Engineer: Which surface does this minibinder cover? The target is a DUF479 domain-containing protein from Leucothrix, possibly just one domain of it.

Target: MNYLAHLYLSQDECLSKTGNIMADFLKHVNLAEQPQGILDGIKNHQATDKFTDNHPLILGLKREFDPSYRRFVPIIIDVAYDHMLAKSWDRYHDEDLRVFTALSYTQLAAAERYMPTTMSHRLREISKHDWLASYVGVEAVEKTLIAISNRMRFDNHLDQSYGEVLQLYHLIEETFHDFFPELCAHIRAQNIESRAKVLCEVF

Starting binder: GESATEMLRRVLRSYFDGEDEDGISNALDDDQKAFLERIRASVDDDDDDALVEAFMDSGLFAIFLRAFGYA

Here is the predicted structure of the unmutated complex.
């Protein structure tokens, strides 16, 4: 899952949301120095991606991609599923998407002191024009896949994968709506963040 | 540039040497760490493209791509 889905599966407080994003920025992070709410959020993120990557529906969808993209399908699905969540937001949340993303940016900013520099820079860029809410448009999937491809420091072809997403669009969408309720139920049952701190402290 | 195979060998060599310059240990659970120990000897085999395929088959490749902050 990507940033919007990980924020959706977080507790409504700054340490949980920060931990759920920080799991993608663990280079040079000293876990022993992080508060428990962030550590639990990291574990929650890892459980989310483990359940997703090993789920029979996701493995079935992976086989529908051209074999040349199979090693990247988890990354492609991460991005495509943030689009599916944003597009169908009213099905899964009772607050407006832009209200949710604005609150999330405020909560993340309150915990900036815990973040590695690469994470804080990425989140400032994302919040500047509300990239997470832009996922309502499928063109955000193309832009995100190109950005990910350009950040990879090895030869790849992920920037050319958008055609596969469009070709498989209805299958990706149908599989998302079958899968996402199971993911939510799984994360709720794991109860990883039940002891996370309720309030973020600004220092 | 660097190929996926070259990148994986460099990252894993750093991990096994204890330096872990890319910070992958933070992204791995105990079962995934145990899997890496089973393939330690293969990391130094220049002709072993099976290392790349073992990563793809295990699902560890996506974990590394996420942990590098690419997503």
């Amino acid at each position: 899952m990507n940033y919007l889905a990980h924020l959706y599966l977080s507790q409504d407080e700054c340490l949980s949301k920060t931990g759920n994003i920080m799991a993608d920025f663990l280079k040079h992070v000293n876990l022993a120095e992080q508060p428990q709410g962030i550590l639990d959020g990291i574990k929650n993120h890892q459980a989310t991606d483990k359940f997703t990557d090993n789920h029979p529906l996701i493995l079935g969808l992976k086989r529908e991609f051209d074999p040349s993209y199979r090693r990247f399908v988890p990354i492609i699905i991460d991005v495509a599923y943030d689009h599916m969540l944003a597009k169908s937001w009213d099905r899964y949340h009772d607050e407006d998407l832009r209200v949710f993303t604005a609150l999330s940016y405020t909560q993340l900013a309150a915990a900036e002191r815990y973040m590695p520099t690469t994470m804080s820079h990425r989140l400032r860029e994302i919040s500047k024009h509300d990239w997470l809410a832009s996922y309502v448009g499928v063109e955000a999937v193309e832009k995100t896949l190109i950005a990910i491809s350009n950040r990879m420091r090895f030869d790849n072809h992920l920037d050319q994968s958008y055609g596969e997403v469009l070709q498989l669009y209805h299958l990706i969408e149908e599989t998302f709506h079958d899968f996402f309720p199971e993911l939510c139920a799984h994360i709720r049952a794991q109860n990883i963040e039940s002891r996370a701190k309720v309030l973020c402290e600004v220092f | 540039g660097e190929s996926a195979t070259e990148m994986l060998r460099r990252v894993l060599r750093s991990y096994f040497d204890g330096e872990d310059e890319d910070g992958i240990s933070n992204a791995l659970d105990d079962d995934q760490k145990a899997f890496l120990e089973r393939i330690r000897a293969s990391v130094d085999d220049d002709d072993d493209d099976a290392l790349v395929e073992a990563f793809m088959d295990s699902g560890l490749f996506a974990i590394f791509l996420r942990a590098f902050g690419y997503a």

Analyst: It covers several helices and their neighbouring loops. The binder's F61 and L65, on helix 4, lie against a hydrophobic patch of target F72, I75, M152 and F154. Its R66 forms salt bridges with target D49, D53 and D78, and its N26 hydrogen-bonds to the backbone of target L26 and V29. All structures and binding effects here come from computation, not measurement.

Engineer: What does E21N/D22P do to the binder?

Analyst: Predicted affinity is essentially unchanged, so the starting design stays the running best. D22 gives up salt bridges to target K27 and R153, while the proline settles against target L26 and L31, and N21 meets target K27. The new packing may offset the lost charge pairs.

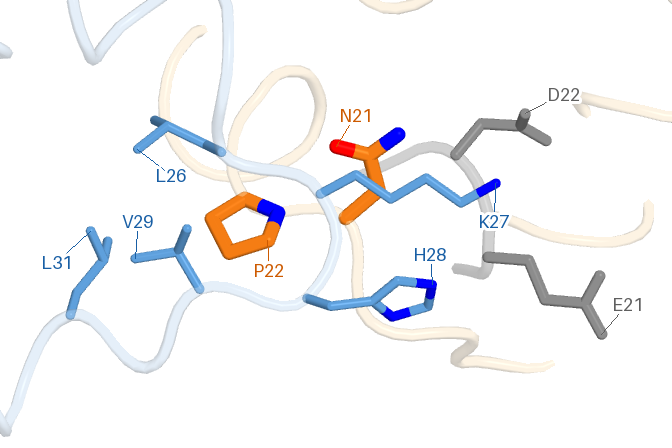
E21N/D22P near target L26, K27 and L31, with the old binder overlaid on the new pose; old side chains are gray, new ones orange and target residues blue. These views use one predicted model apiece and draw its polar contacts as dashes; some don't hold up in repeat predictions, and the text doesn't count them.

Engineer: And L65F/R66D/Y70F?

Analyst: That brings a large predicted loss. D66 puts a negative charge beside target D24, D49 and D78, replacing arginine's attraction with likely repulsion. F65 also loses target F72 and M152, and F70 only grazes the target, so the blame may be shared.

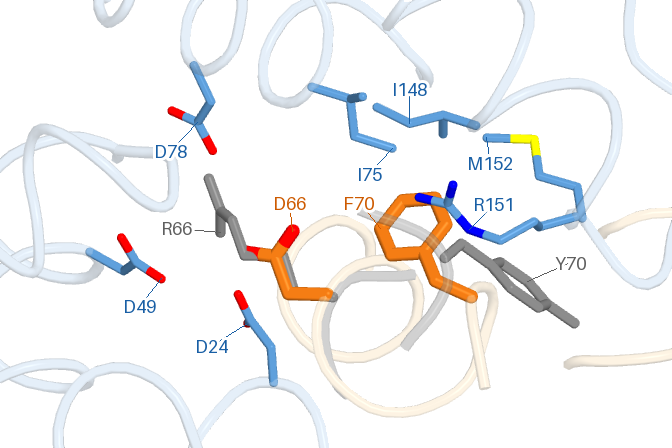
R66D and Y70F with target D24, D49, D78, R151 and M152.

Engineer: How does F61W/L65M/A71I fare?

Analyst: Predicted affinity holds about level, and the mutations are not kept. W61 hydrogen-bonds to the backbone of target R71 but leaves F72 and F154. M65 retains most of leucine's contacts, and I71 reaches target I75 and I148. These exchanges seem to balance.

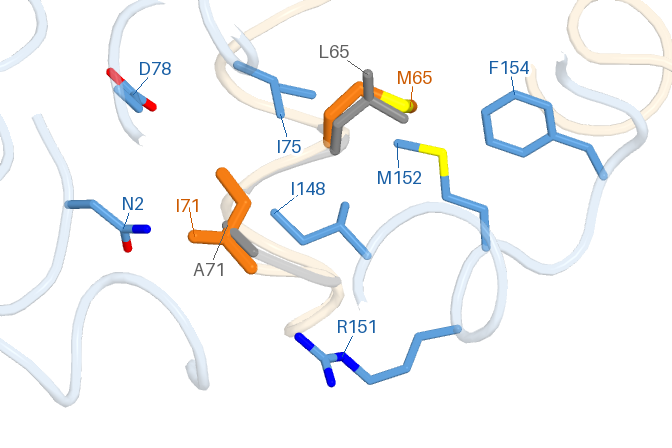
L65M and A71I with target I75, I148, M152 and F154.

Engineer: What about N26S/F61L/Y70H?

Analyst: The combination is expected to reduce affinity. The shorter S26 drops the hydrogen bonds to target L26 and V29, and L61 no longer reaches target F72 or F154. H70 turns toward target Y3, D24 and F25, but those new contacts apparently fail to compensate.

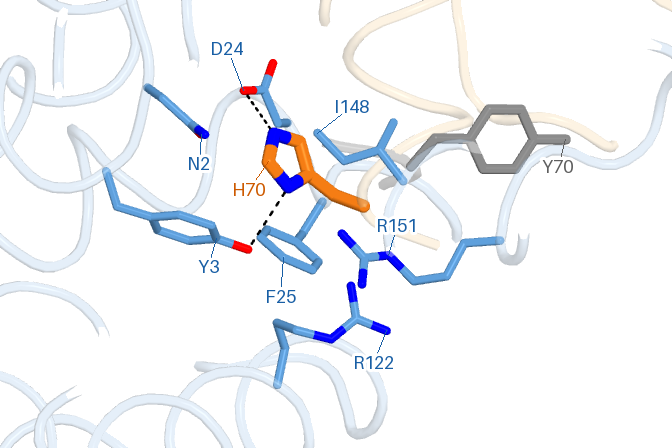
Y70H with target Y3, D24, F25 and R151.

Engineer: Suppose Y70H comes in M7F/D22E/Y70H instead?

Analyst: There is no clear predicted change, and the running best stands. F7 adds contact with target R153, E22 preserves the salt bridges to target K27 and R153, and H70 rests against target R151. Histidine can evidently be accommodated in this company.

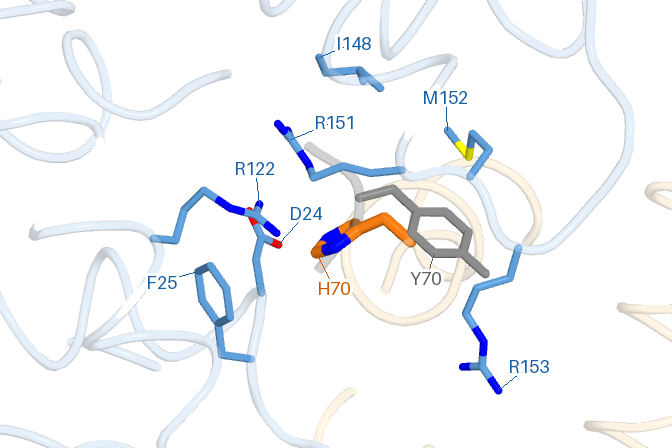
Y70H with target R151, M152 and R153.

Engineer: What happens with G1R/F61Q?

Analyst: Predicted affinity decreases. R1 gains a salt bridge to target D155 and hydrogen bonds to the target backbone nearby. However, polar Q61 loses the ring's packing against target R71, F72 and F154, which plausibly outweighs anything gained at a flexible chain end.

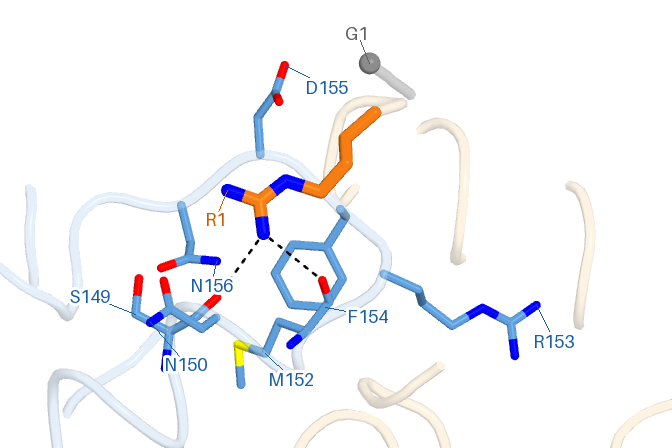
G1R with target S149, M152, R153, F154 and D155.

Engineer: And the glutamine pair, E21Q/R66Q?

Analyst: Predicted affinity is much lower. E21 had little contact to lose, whereas neutral Q66 forfeits the salt bridges to target D49, D53 and D78. Binder N26 also loses hydrogen bonds. Still, the result suggests that removing the positive charge is costly even without reversing it.

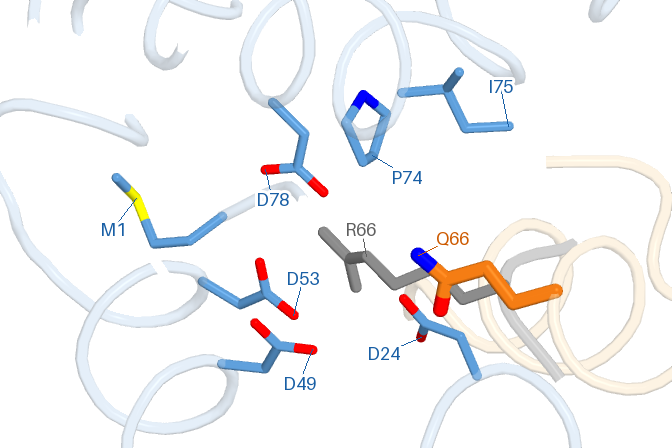
R66Q with target D24, D49, D53 and D78.

Engineer: Where does L65A/R66H land?

Analyst: It is expected to hurt badly. Of leucine's hydrophobic partners, A65 keeps only target I75. H66 hydrogen-bonds to target D78, but histidine is shorter than arginine and mostly uncharged, and the salt bridges disappear.

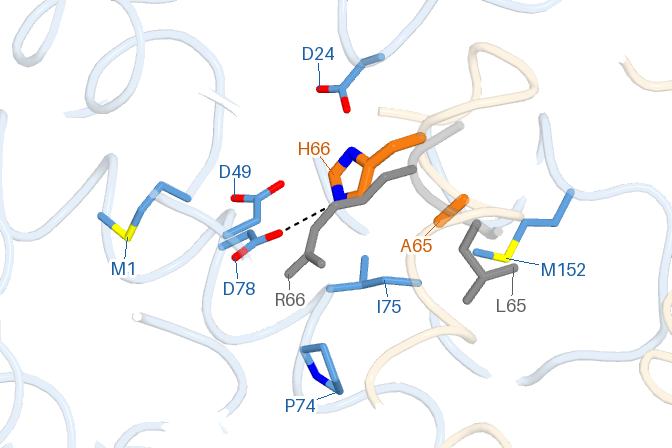
L65A/R66H with target D24, D49, I75, D78 and M152.

Engineer: What does T5I/N26Q give?

Analyst: A predicted gain, making this the running best. Q26 keeps the amide hydrogen bonds to the backbone of target L26 and V29, and position 5 makes no lasting contact before or after. Elsewhere, binder D57 meets target R70 and binder A62 meets target I75. The longer amide may let the binder sit better, but the contacts do not clearly explain the gain or single out either mutation.

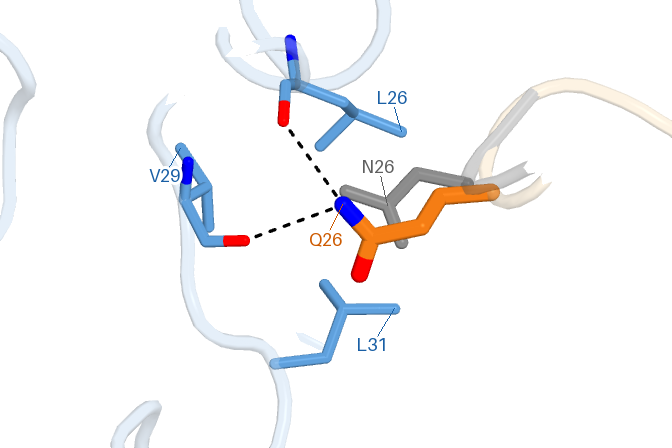
N26Q with target L26, V29 and L31.

Engineer: From that design, what about Q26F/A67S?

Analyst: Predicted affinity falls sharply. F26 lies against target L26 and L31, but its ring cannot make the amide's hydrogen bonds, and S67 has no lasting contact. The binder also shifts, breaking the salt bridge from its E53 to target R71, so the loss may extend beyond the mutated sites.

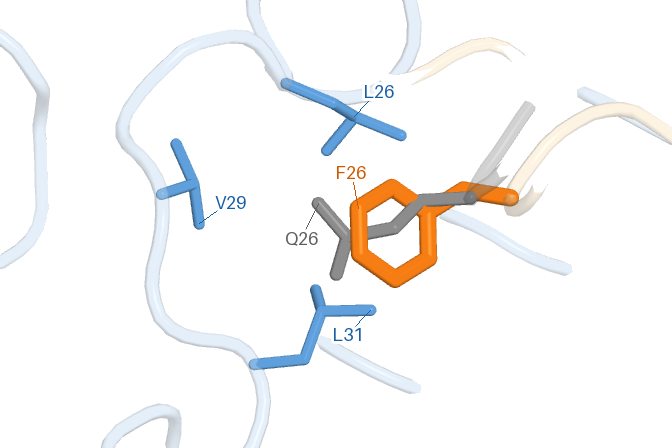
Q26F with target L26, V29 and L31.

Engineer: How about S3N/Q26L?

Analyst: This trial shows a large predicted loss too. Leucine touches target L26 and L31 but gives up the side-chain hydrogen bonds, while N3 only brushes the target. Binder D57 also loses its hold on target K62, R70 and R71, which may contribute.

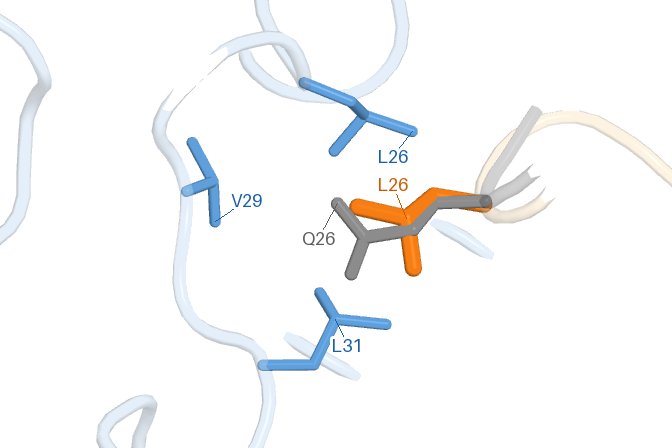
Q26L with target L26, V29 and L31.

Engineer: And E2F/M7E/Q26R?

Analyst: Together they are expected to reduce affinity greatly. The local contacts do not explain it: R26 hydrogen-bonds to the target loop, F2 meets target F154, and E7 pairs with target R153. Possible costs are a charge beside hydrophobic F154 and the lost salt bridges from binder E53 and D57 to target R71.

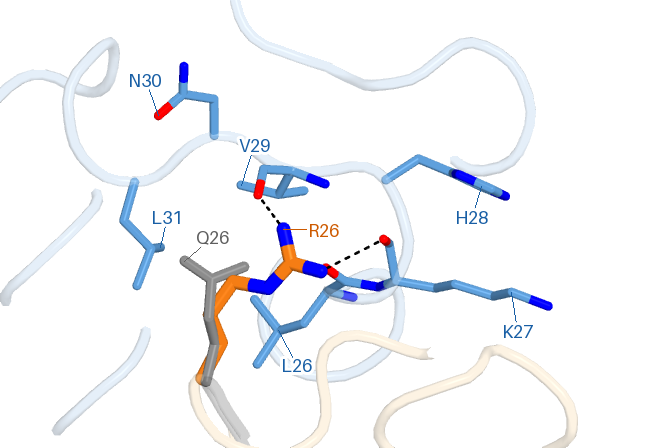
Q26R with target L26, K27, V29 and L31.

Engineer: What comes of F35Q/E37R/G59L?

Analyst: Predicted affinity increases, and this becomes the running best. Positions 35 and 37, on helix 2, stay off the target. L59 adds packing against target D53, and binder I5 now reaches target F154. Replacing glycine may also steady helix 4, though no trial separates these mutations.

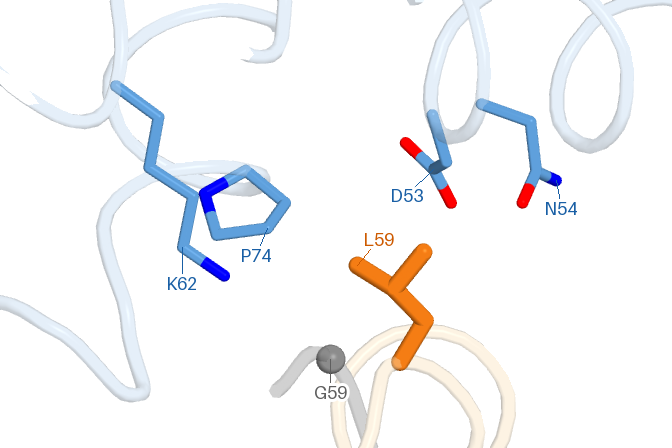
G59L with target D53, N54, K62 and P74.

Engineer: Building on that, A4V/Q26E/Y70F?

Analyst: Predicted affinity is lower. In the running best, Q26 hydrogen-bonds to the backbone of target V29 and L31. E26 makes little contact, probably because a carboxylate cannot donate hydrogen bonds to backbone carbonyls. V4 loses target R153, and binder I5 and L8 leave target F154, although F70 finds target I148.

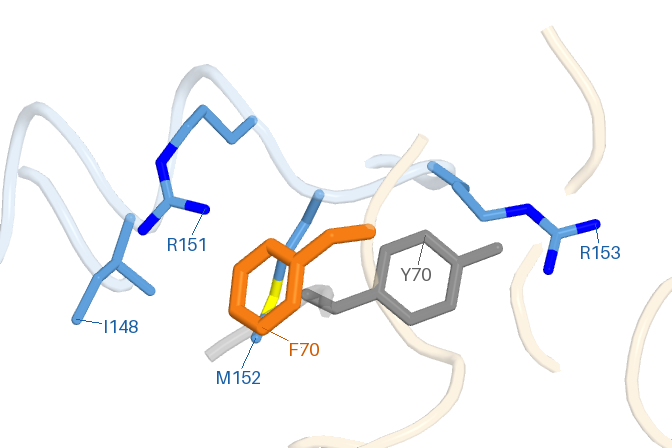
Y70F with target I148, R151, M152 and R153.

Engineer: What does Q26F/D31K do here?

Analyst: Predicted affinity stays about the same, and neither mutation is kept. F26 loses the amide's hydrogen bonds but remains against target L31, and K31 drops a salt bridge to target K50. Binder A4 gains contact with target M152. The contacts do not explain the contrast with Q26F/A67S, but those hydrogen bonds appear dispensable in some settings.

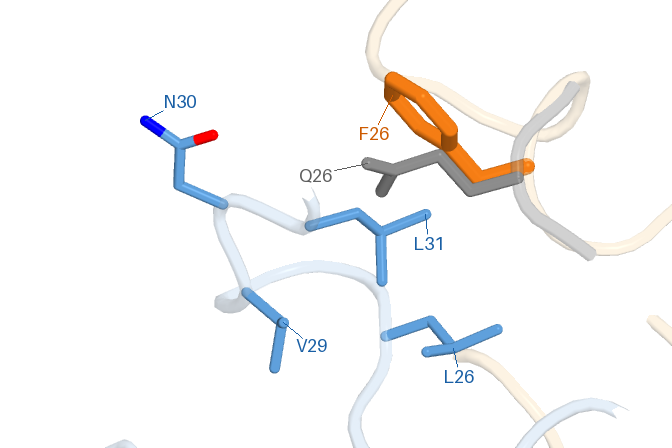
Q26F with target L26, V29 and L31.

Engineer: And M7G/Q26S/L65I?

Analyst: That set is expected to hurt. G7 and I65 both lose their packing against target F154, and glycine may loosen helix 1. S26 hydrogen-bonds to target Q46 rather than the loop backbone. Thinner coverage of F154 is a plausible part of the cost.

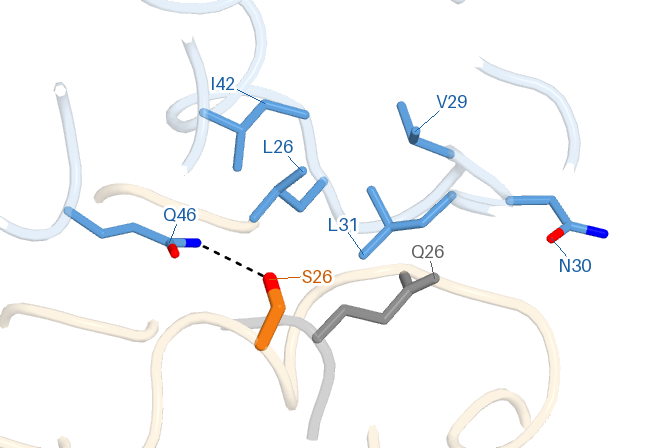
Q26S with target V29, L31 and Q46.

Engineer: What about R66Y/A67Y/Y70L?

Analyst: The result is a predicted loss. Y66 hydrogen-bonds to target D78 and touches D24 and I75, but cannot form salt bridges. Y67 adds contact with target L26 and K27, while L70 exchanges a hydrogen bond to target R151 for contact with F154. The added packing seems not to replace arginine's charge.

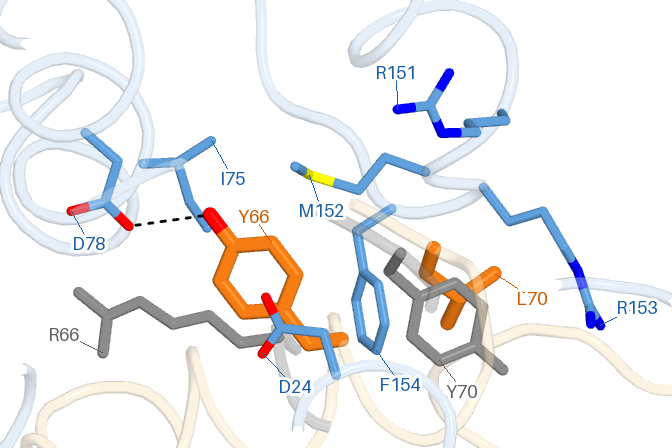
R66Y and Y70L with target D24, I75, D78, R151 and F154.

Engineer: So which design is best overall?

Analyst: The one carrying T5I/N26Q/F35Q/E37R/G59L. Its predicted affinity is much higher than the starting design's, and its interface is modelled with confidence.

Best binder: GESAIEMLRRVLRSYFDGEDEDGISQALDDDQKAQLRRIRASVDDDDDDALVEAFMDSLLFAIFLRAFGYA

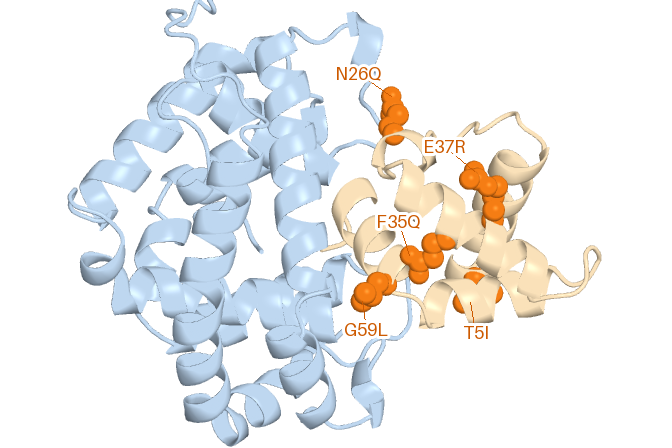
The whole final complex, with the target pale blue, the binder pale orange and side chains that differ from the start as orange spheres.

Engineer: What does this target want from a binder?

Analyst: The predictions favor arginine at binder position 66, facing target D49, D53 and D78. Every trial replacing it lowers predicted affinity, though always alongside other mutations. They also favor sizeable hydrophobic side chains over target F72, I75, M152 and F154: an aromatic at binder 61, leucine or perhaps methionine at 65, and helix 1 residues such as I5, M7 and L8 covering F154.

Around that core, they favor glutamine at binder 26 to hydrogen-bond with the target loop, though its importance depends on context. Acidic binder residues at 53 and 57 suit the target's R70 and R71 patch, and the best design has leucine at 59 against target D53. Binder position 70 tolerates some variation. The predictions argue against an acidic or neutral residue at binder 66, a carboxylate at 26, and small or polar replacements over the hydrophobic patch.